The binder covered a mostly helical surface of FliT, a flagellar protein from Terrilactibacillus, where nonpolar side chains lay among charged ones.

Target sequence: MDAVEKIYELTMALQQSISEYHKEARDETIEQIQSLLAERGEWMKKLPPSYSTEQKALGKKIVELNQVIDPGLKSICNDIRNDLIMLKRKRKTSHRYRNPYQGPPVDGMFLDKKE

Starting 63-residue minibinder: SLREELKKALKKLKSSNGKLSEDEKYEIAEFILKLAIEIIEELIEQAPYANSYFFFPIIEQNQ

Computed backbone of the complex, before any changes:
């Protein structure tokens, strides 16, 4: 009902999704984050021109959550970038020697776990 | 959309029934990872957008 309350709930859910990220659920985590941000964006169109004291308090919590969300998203991005680097190294080695062990992970989610 | 392309590529890689060469598998896997990076980079830009509606620095004293 109240747009500020809804945006707060969606931002809380966004932080939770990021905190639950792991490589085996990478695609699902990205999809959920996209969906939460899209819904939050629609609710932001309904924000009032001024806020009550309670709405301002929620707004402060939203800003604080976004401060944690930002490094979380960057961490996921770096994890994916590292996987790409490792995949390129494996491809280069396989191209030269025809690695008999395996090609890229085709049966896992995005990629096998590193380490 | 980028997400639809990601799902399509993942499905193609998982359900190739062994018809893809090793080079083709690597190409699809690289495409998948590059696409996921593009998606998450857009999300990183979007996530703080709400701050502009709710930023109340201490000096505001809730005006």
């Amino acid at each position: 009902m109240d747009a500020v309350e809804k945006i707060y709930e969606l931002t809380m859910a966004l932080q939770q999704s990021i905190s639950e990220y792991h490589k085996e659920a990478r695609d699902e985590t990205i999809e959920q984050i996209q969906s939460l941000l899209a819904e939050r964006g629609e609710w932001m169109k309904k924000l009032p021109p001024s806020y009550s004291t309670e709405q301002k308090a929620l707004g402060k919590k939203i800003v604080e959550l976004n401060q944690v969300i930002d490094p979380g998203l960057k961490s996921i991005c770096n994890d994916i970038r590292n996987d790409l680097i490792m995949l390129k190294r494996k491809r280069k080695t396989s191209h030269r020697y025809r690695n008999p062990y395996q090609g890229p992970p085709v049966d896992g989610m995005f990629l096998d776990k590193k380490e | 959309s980028l997400r639809e392309e990601l799902k399509k590529a993942l499905k193609k890689l998982k359900s190739s029934n062994g018809k893809l060469s090793e080079d083709e598998k690597y190409e699809i896997a690289e495409f998948i990872l590059k696409l996921a990076i593009e998606i998450i980079e857009e999300l990183i830009e979007q996530a703080p957008y709400a701050n502009s509606y709710f930023f109340f620095p201490i000096i505001e004293q809730n005006q």

All structures and binding effects reported here were computed, not measured. Mutations refer to the binder, and each mutant was compared with the parent, the best design up to that point.

## Mutant 1: A50F

Binding was examined for A50F, and the predicted result was a loss relative to the parent. In helix 2, A50 had only grazed target R40, M44 and N66. Phenylalanine packed against these and target I7 and I62, but binder A47 lost its backbone hydrogen bond to R40, suggesting that the ring crowded its neighbours.

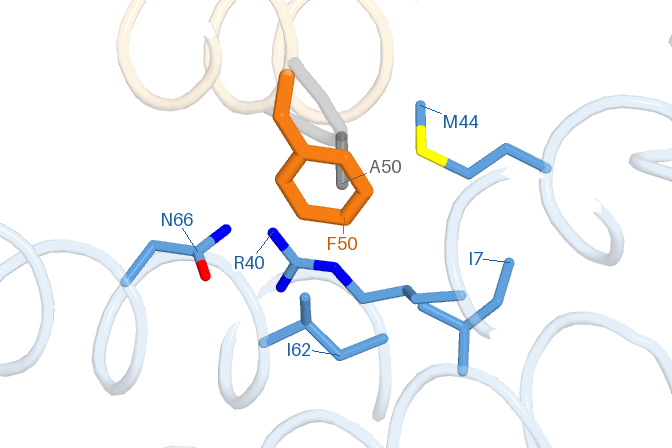
A50F, with the old side chain in gray, the new one in orange, and target I7, R40, M44, I62 and N66 in blue. Only one of the repeated predictions is pictured each time, with dashes for its possible hydrogen bonds; the text counts only contacts that most of the models share.

## Mutant 2: E41I

When E41I was applied, predicted binding stayed flat. Isoleucine gave up a helix 2 salt bridge to target R81 and made only slight contact with target C77 and R81, so that charge pair appeared dispensable. The parent was kept.

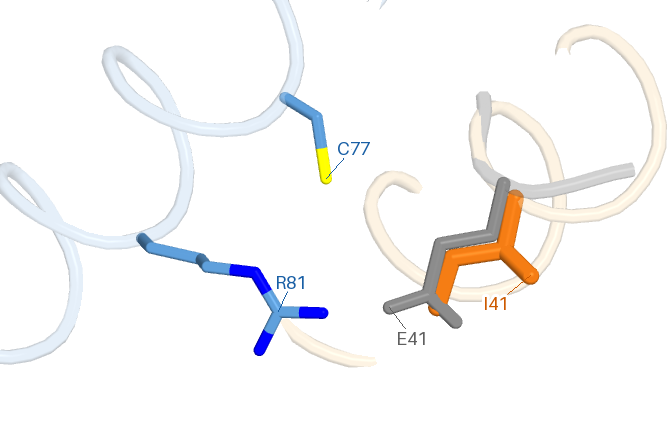
E41I with target C77 and R81.

## Mutant 3: L43F and A50F

For L43F with A50F, modelled binding deteriorated. In helix 2, L43 had packed against target I33, Q34 and L37, whereas F43 met L14, L37, I69 and L73. F50 made the same contacts as before, and the binder shifted, perhaps to accommodate the added bulk.

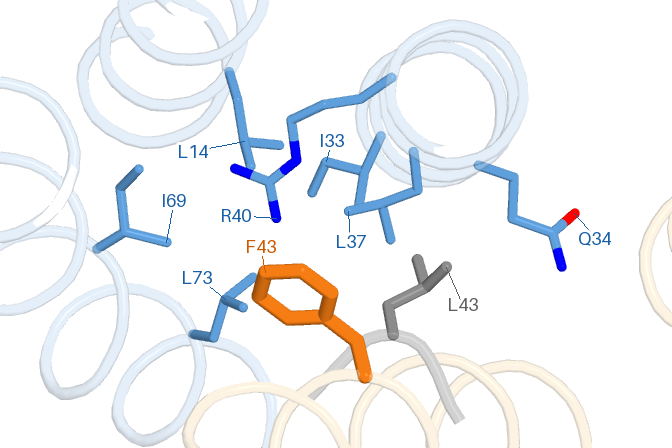
L43F with target L14, I33, Q34, L37, I69 and L73.

## Mutant 4: L43F

Examined alone, L43F gave a large predicted loss. The ring left target I33 and Q34 to lie against L37, R40 and L73. The binder again shifted, and its R3 lost a salt bridge to target E31. This parent seemed unable to seat the ring without moving.

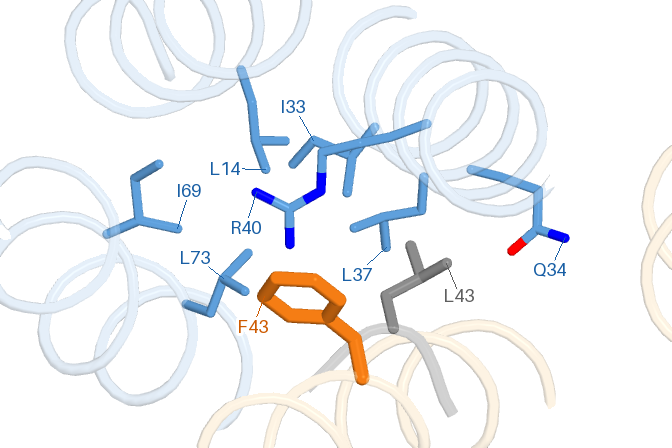
L43F with target I33, Q34, L37, R40 and L73.

## Mutant 5: L13M

With L13M, predicted binding went down. Leucine in helix 1 had rested on target V106, while the more flexible methionine found no lasting partner. That contact had also lapsed in the E41I mutant at no cost, so it did not explain the decline well.

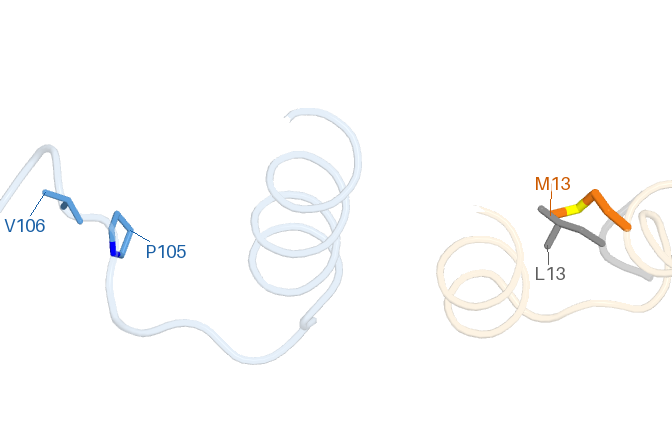
L13M with target P105 and V106.

## Mutant 6: A47N

For A47N, computed binding held steady. Alanine in helix 2 had bonded to target R40 through its backbone; asparagine also hydrogen-bonded to R40 and packed against target L37. Binder N51 lost its hold on target N66, possibly offsetting this. The starting design remained the parent.

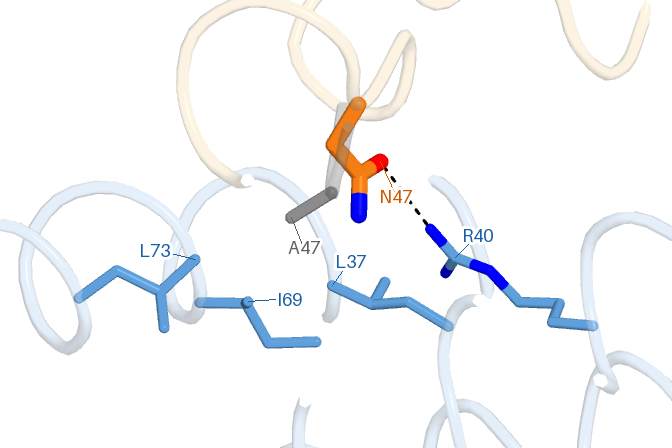
A47N with target L37 and R40.

## Mutant 7: A29K and I59L

The A29K and I59L pair gave a predicted gain over the parent. In helix 2, lysine packed against target L87 as alanine had, which its long aliphatic stem allows. Loop position 59 had no stable target contact with either residue. The contacts did not explain the gain, and neither mutation could be credited alone. Both were carried forward.

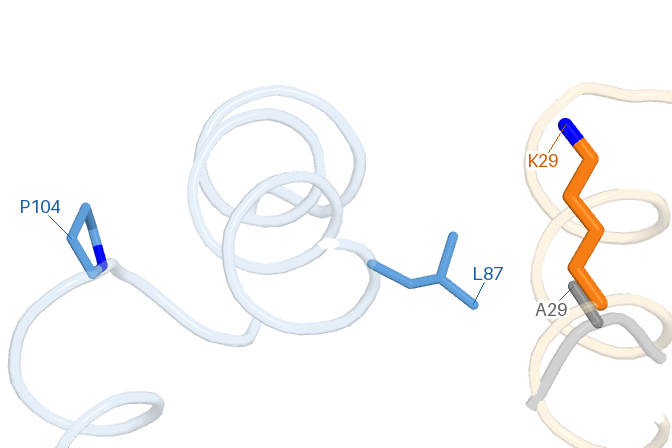
A29K with target L87 and P104.

## Mutant 8: I44S and Y49K

When I44S and Y49K were applied in helix 2, predicted binding stayed level. I44 had packed against target L73 and K74, while the small, polar serine only brushed these and D70. Position 49 had no lasting target contact before or after. The isoleucine packing therefore seemed nonessential, although Y49K might have masked a cost. Neither mutation was retained.

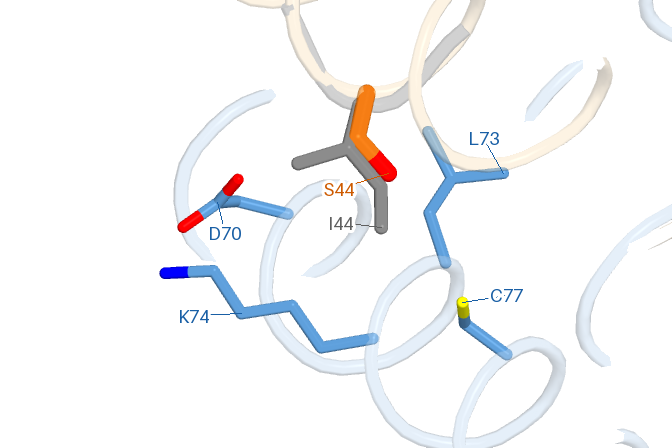
I44S with target D70, L73 and K74.

## Mutant 9: N51Y

For N51Y, modelled binding weakened. Asparagine in helix 2 had packed against target V63 and N66 and hydrogen-bonded to the latter. Tyrosine scarcely reached N66, and binder Y53 and F56 lost contacts with target Y51. Losing these interactions without replacement probably accounted for the decline.

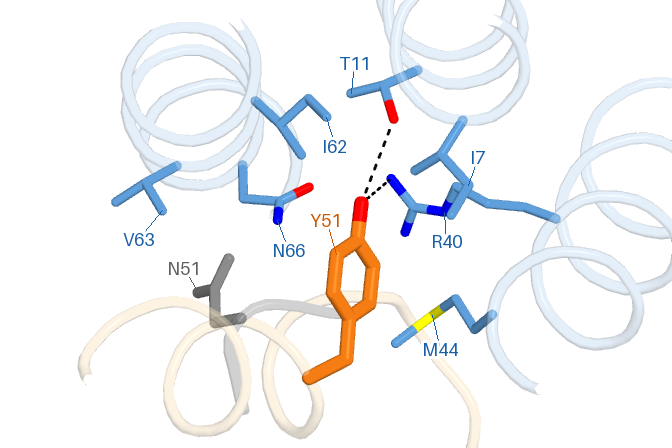
N51Y with target V63 and N66 among the surrounding residues.

## Mutant 10: I44W

Binding was examined for I44W, and the prediction was a loss. Tryptophan kept target L73, left K74, spread to L14, L37, R40, N66 and I69, and hydrogen-bonded to D70. However, the binder shifted and its R3 detached from target E31 and Q34. The indole was probably too large for the original arrangement.

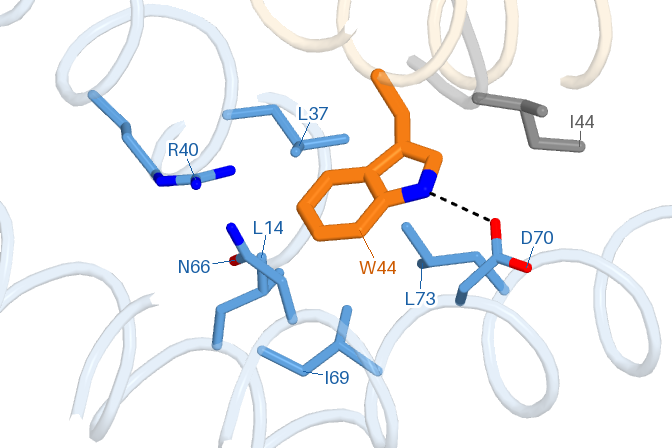
I44W with target L14, L37, R40, N66, I69, D70 and L73.

## Mutant 11: R3M

With R3M, predicted binding went up. Arginine in helix 1 had packed against target E31 and Q34 and formed a salt bridge with E31. Methionine instead lay against target D27 and E31. An uncharged chain may have covered their aliphatic portions at a lower desolvation cost, while binder K7 still paired with E31. This mutant became the parent.

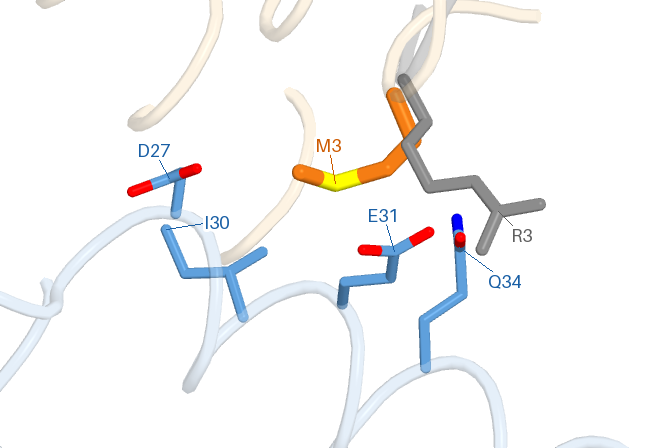
R3M with target D27, E31 and Q34.

## Mutant 12: L43F

For L43F on this parent, computed binding held steady. The ring preserved leucine's contacts with target I33, Q34 and L37 and added I30 and L73, without displacing the binder. Tolerance of phenylalanine thus appeared to depend on the rest of the sequence, and the extra packing brought no advantage. Leucine was kept.

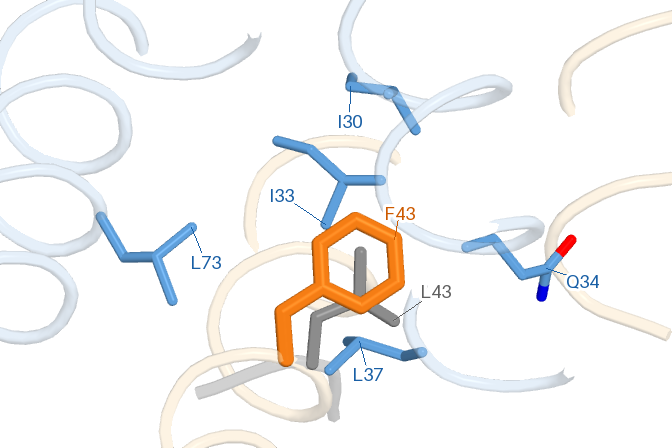
L43F with target I30, I33, Q34, L37 and L73.

## Mutant 13: K34M and F54W

Combining K34M and F54W in helix 2 gave a predicted loss. M34 removed a positive charge near target K88 and packed against target L84. F54 had nestled among target V4, I7, L47, Y51, G59 and I62, whereas W54 met only M44 and L47. Leaving that largely hydrophobic pocket was the likelier cause, although the mutations were not separated.

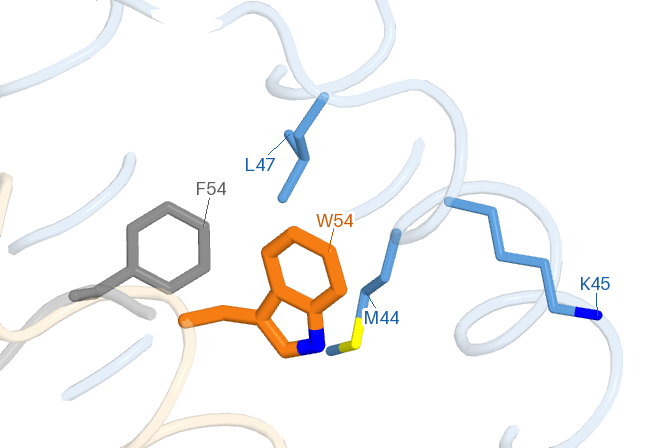
F54W, with the old binder laid onto the new pose, beside target M44, K45 and L47.

## Mutant 14: I40V and N51Y

When I40V and N51Y were applied together, predicted binding stayed flat. In helix 2, the shorter V40 kept target C77 but exchanged I76 for I30. This time the tyrosine packed against target V63, N66 and Q67, hydrogen-bonding to D70 and the backbone of N66 and Q67. These bonds may have replaced asparagine's, but both the parent and position 40 differed from the earlier N51Y test. Neither mutation was adopted.

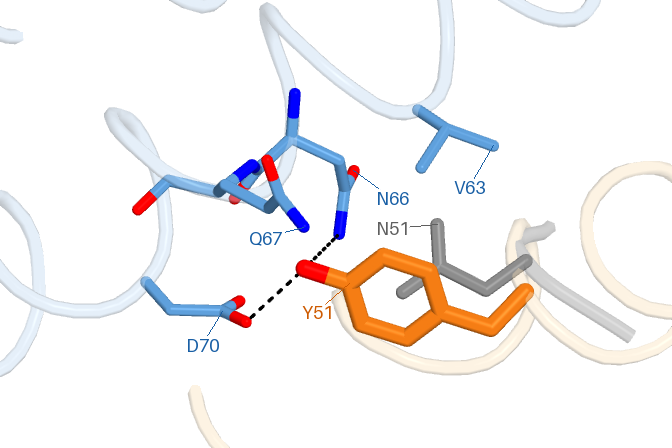
N51Y with target V63, N66, Q67 and D70.

## Mutant 15: Y26F and A50F

For Y26F with A50F, modelled binding deteriorated. In helix 2, F26 kept tyrosine's packing on target L87 and R91. F50 pressed against target L37, R40, G41 and M44, where alanine had made at most light contact, and binder A47 again lost its backbone bond to R40. This fitted crowding at position 50, though Y26F was not tested alone.

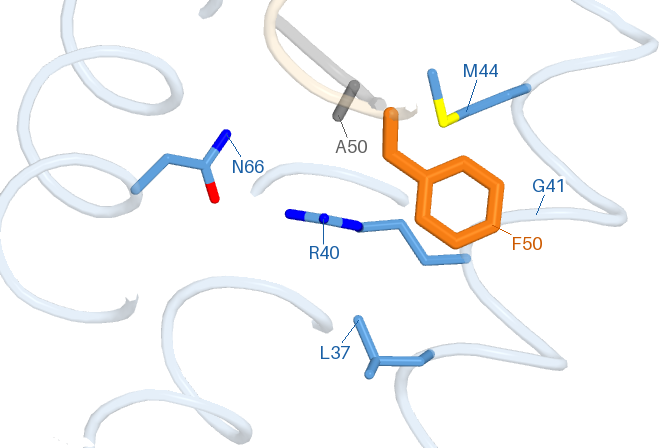
A50F with target L37, R40, G41 and M44.

## Mutant 16: A47N

Examined on the current parent, A47N gave predicted parity. Asparagine kept the backbone bond to target R40, added another hydrogen bond to it and packed against target L73. Desolvating the amide may have cancelled the benefit, and alanine was retained.

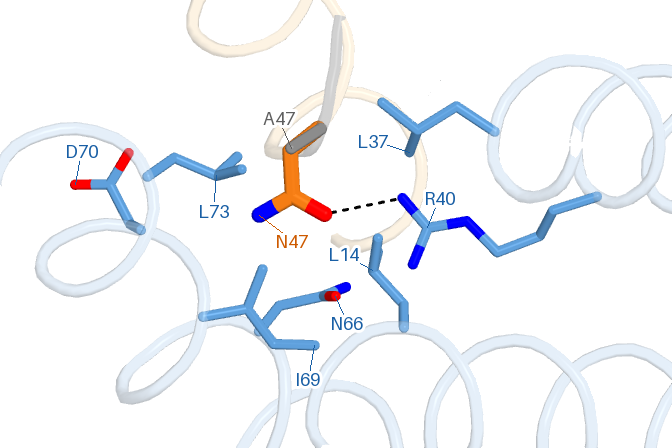
A47N with target L37, R40 and L73 among the surrounding residues.

## Final design and target preferences

The best design carried R3M, A29K and I59L. Its interface was modelled with confidence, and its predicted binding was far better than that of the starting design.

Final sequence: SLMEELKKALKKLKSSNGKLSEDEKYEIKEFILKLAIEIIEELIEQAPYANSYFFFPILEQNQ

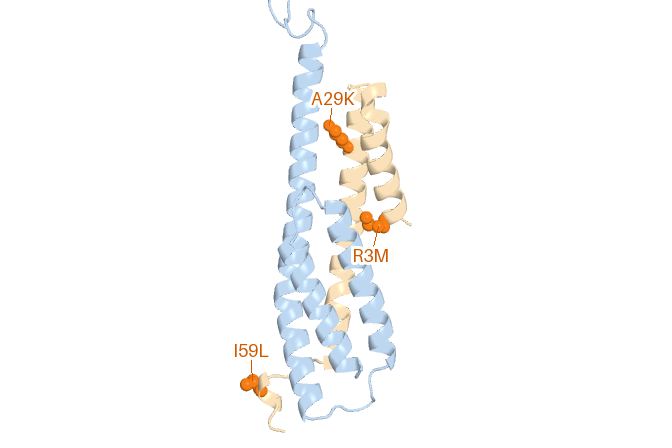
The final complex, with the target in pale blue, the binder in pale orange and the changed side chains as orange spheres.

The predictions favored a long, mostly aliphatic face on helix 2. Binder L33, A36, I37 and I40 covered the target stretch from I76 to L87, although only position 40 among these was varied. L43 met target I33, Q34 and L37, and F54 occupied the pocket around target V4, I7, L47 and I62.

Around this core, the predictions favored methionine over arginine at binder position 3, beside target D27 and E31, and K29 together with L59. They also favored a small residue at 50, a hydrogen-bonding one at 51 near target N66, and leucine over methionine at 13. Binder positions 41 and 47 tolerated the replacements tried.

The main feature to avoid was added aromatic bulk. Mutants with F50, W44 or W54 all had weaker predicted binding, and those with phenylalanine at 43 or tyrosine at 51 at best matched the parent. Extra contacts were no guarantee of a predicted gain, particularly when they displaced existing ones.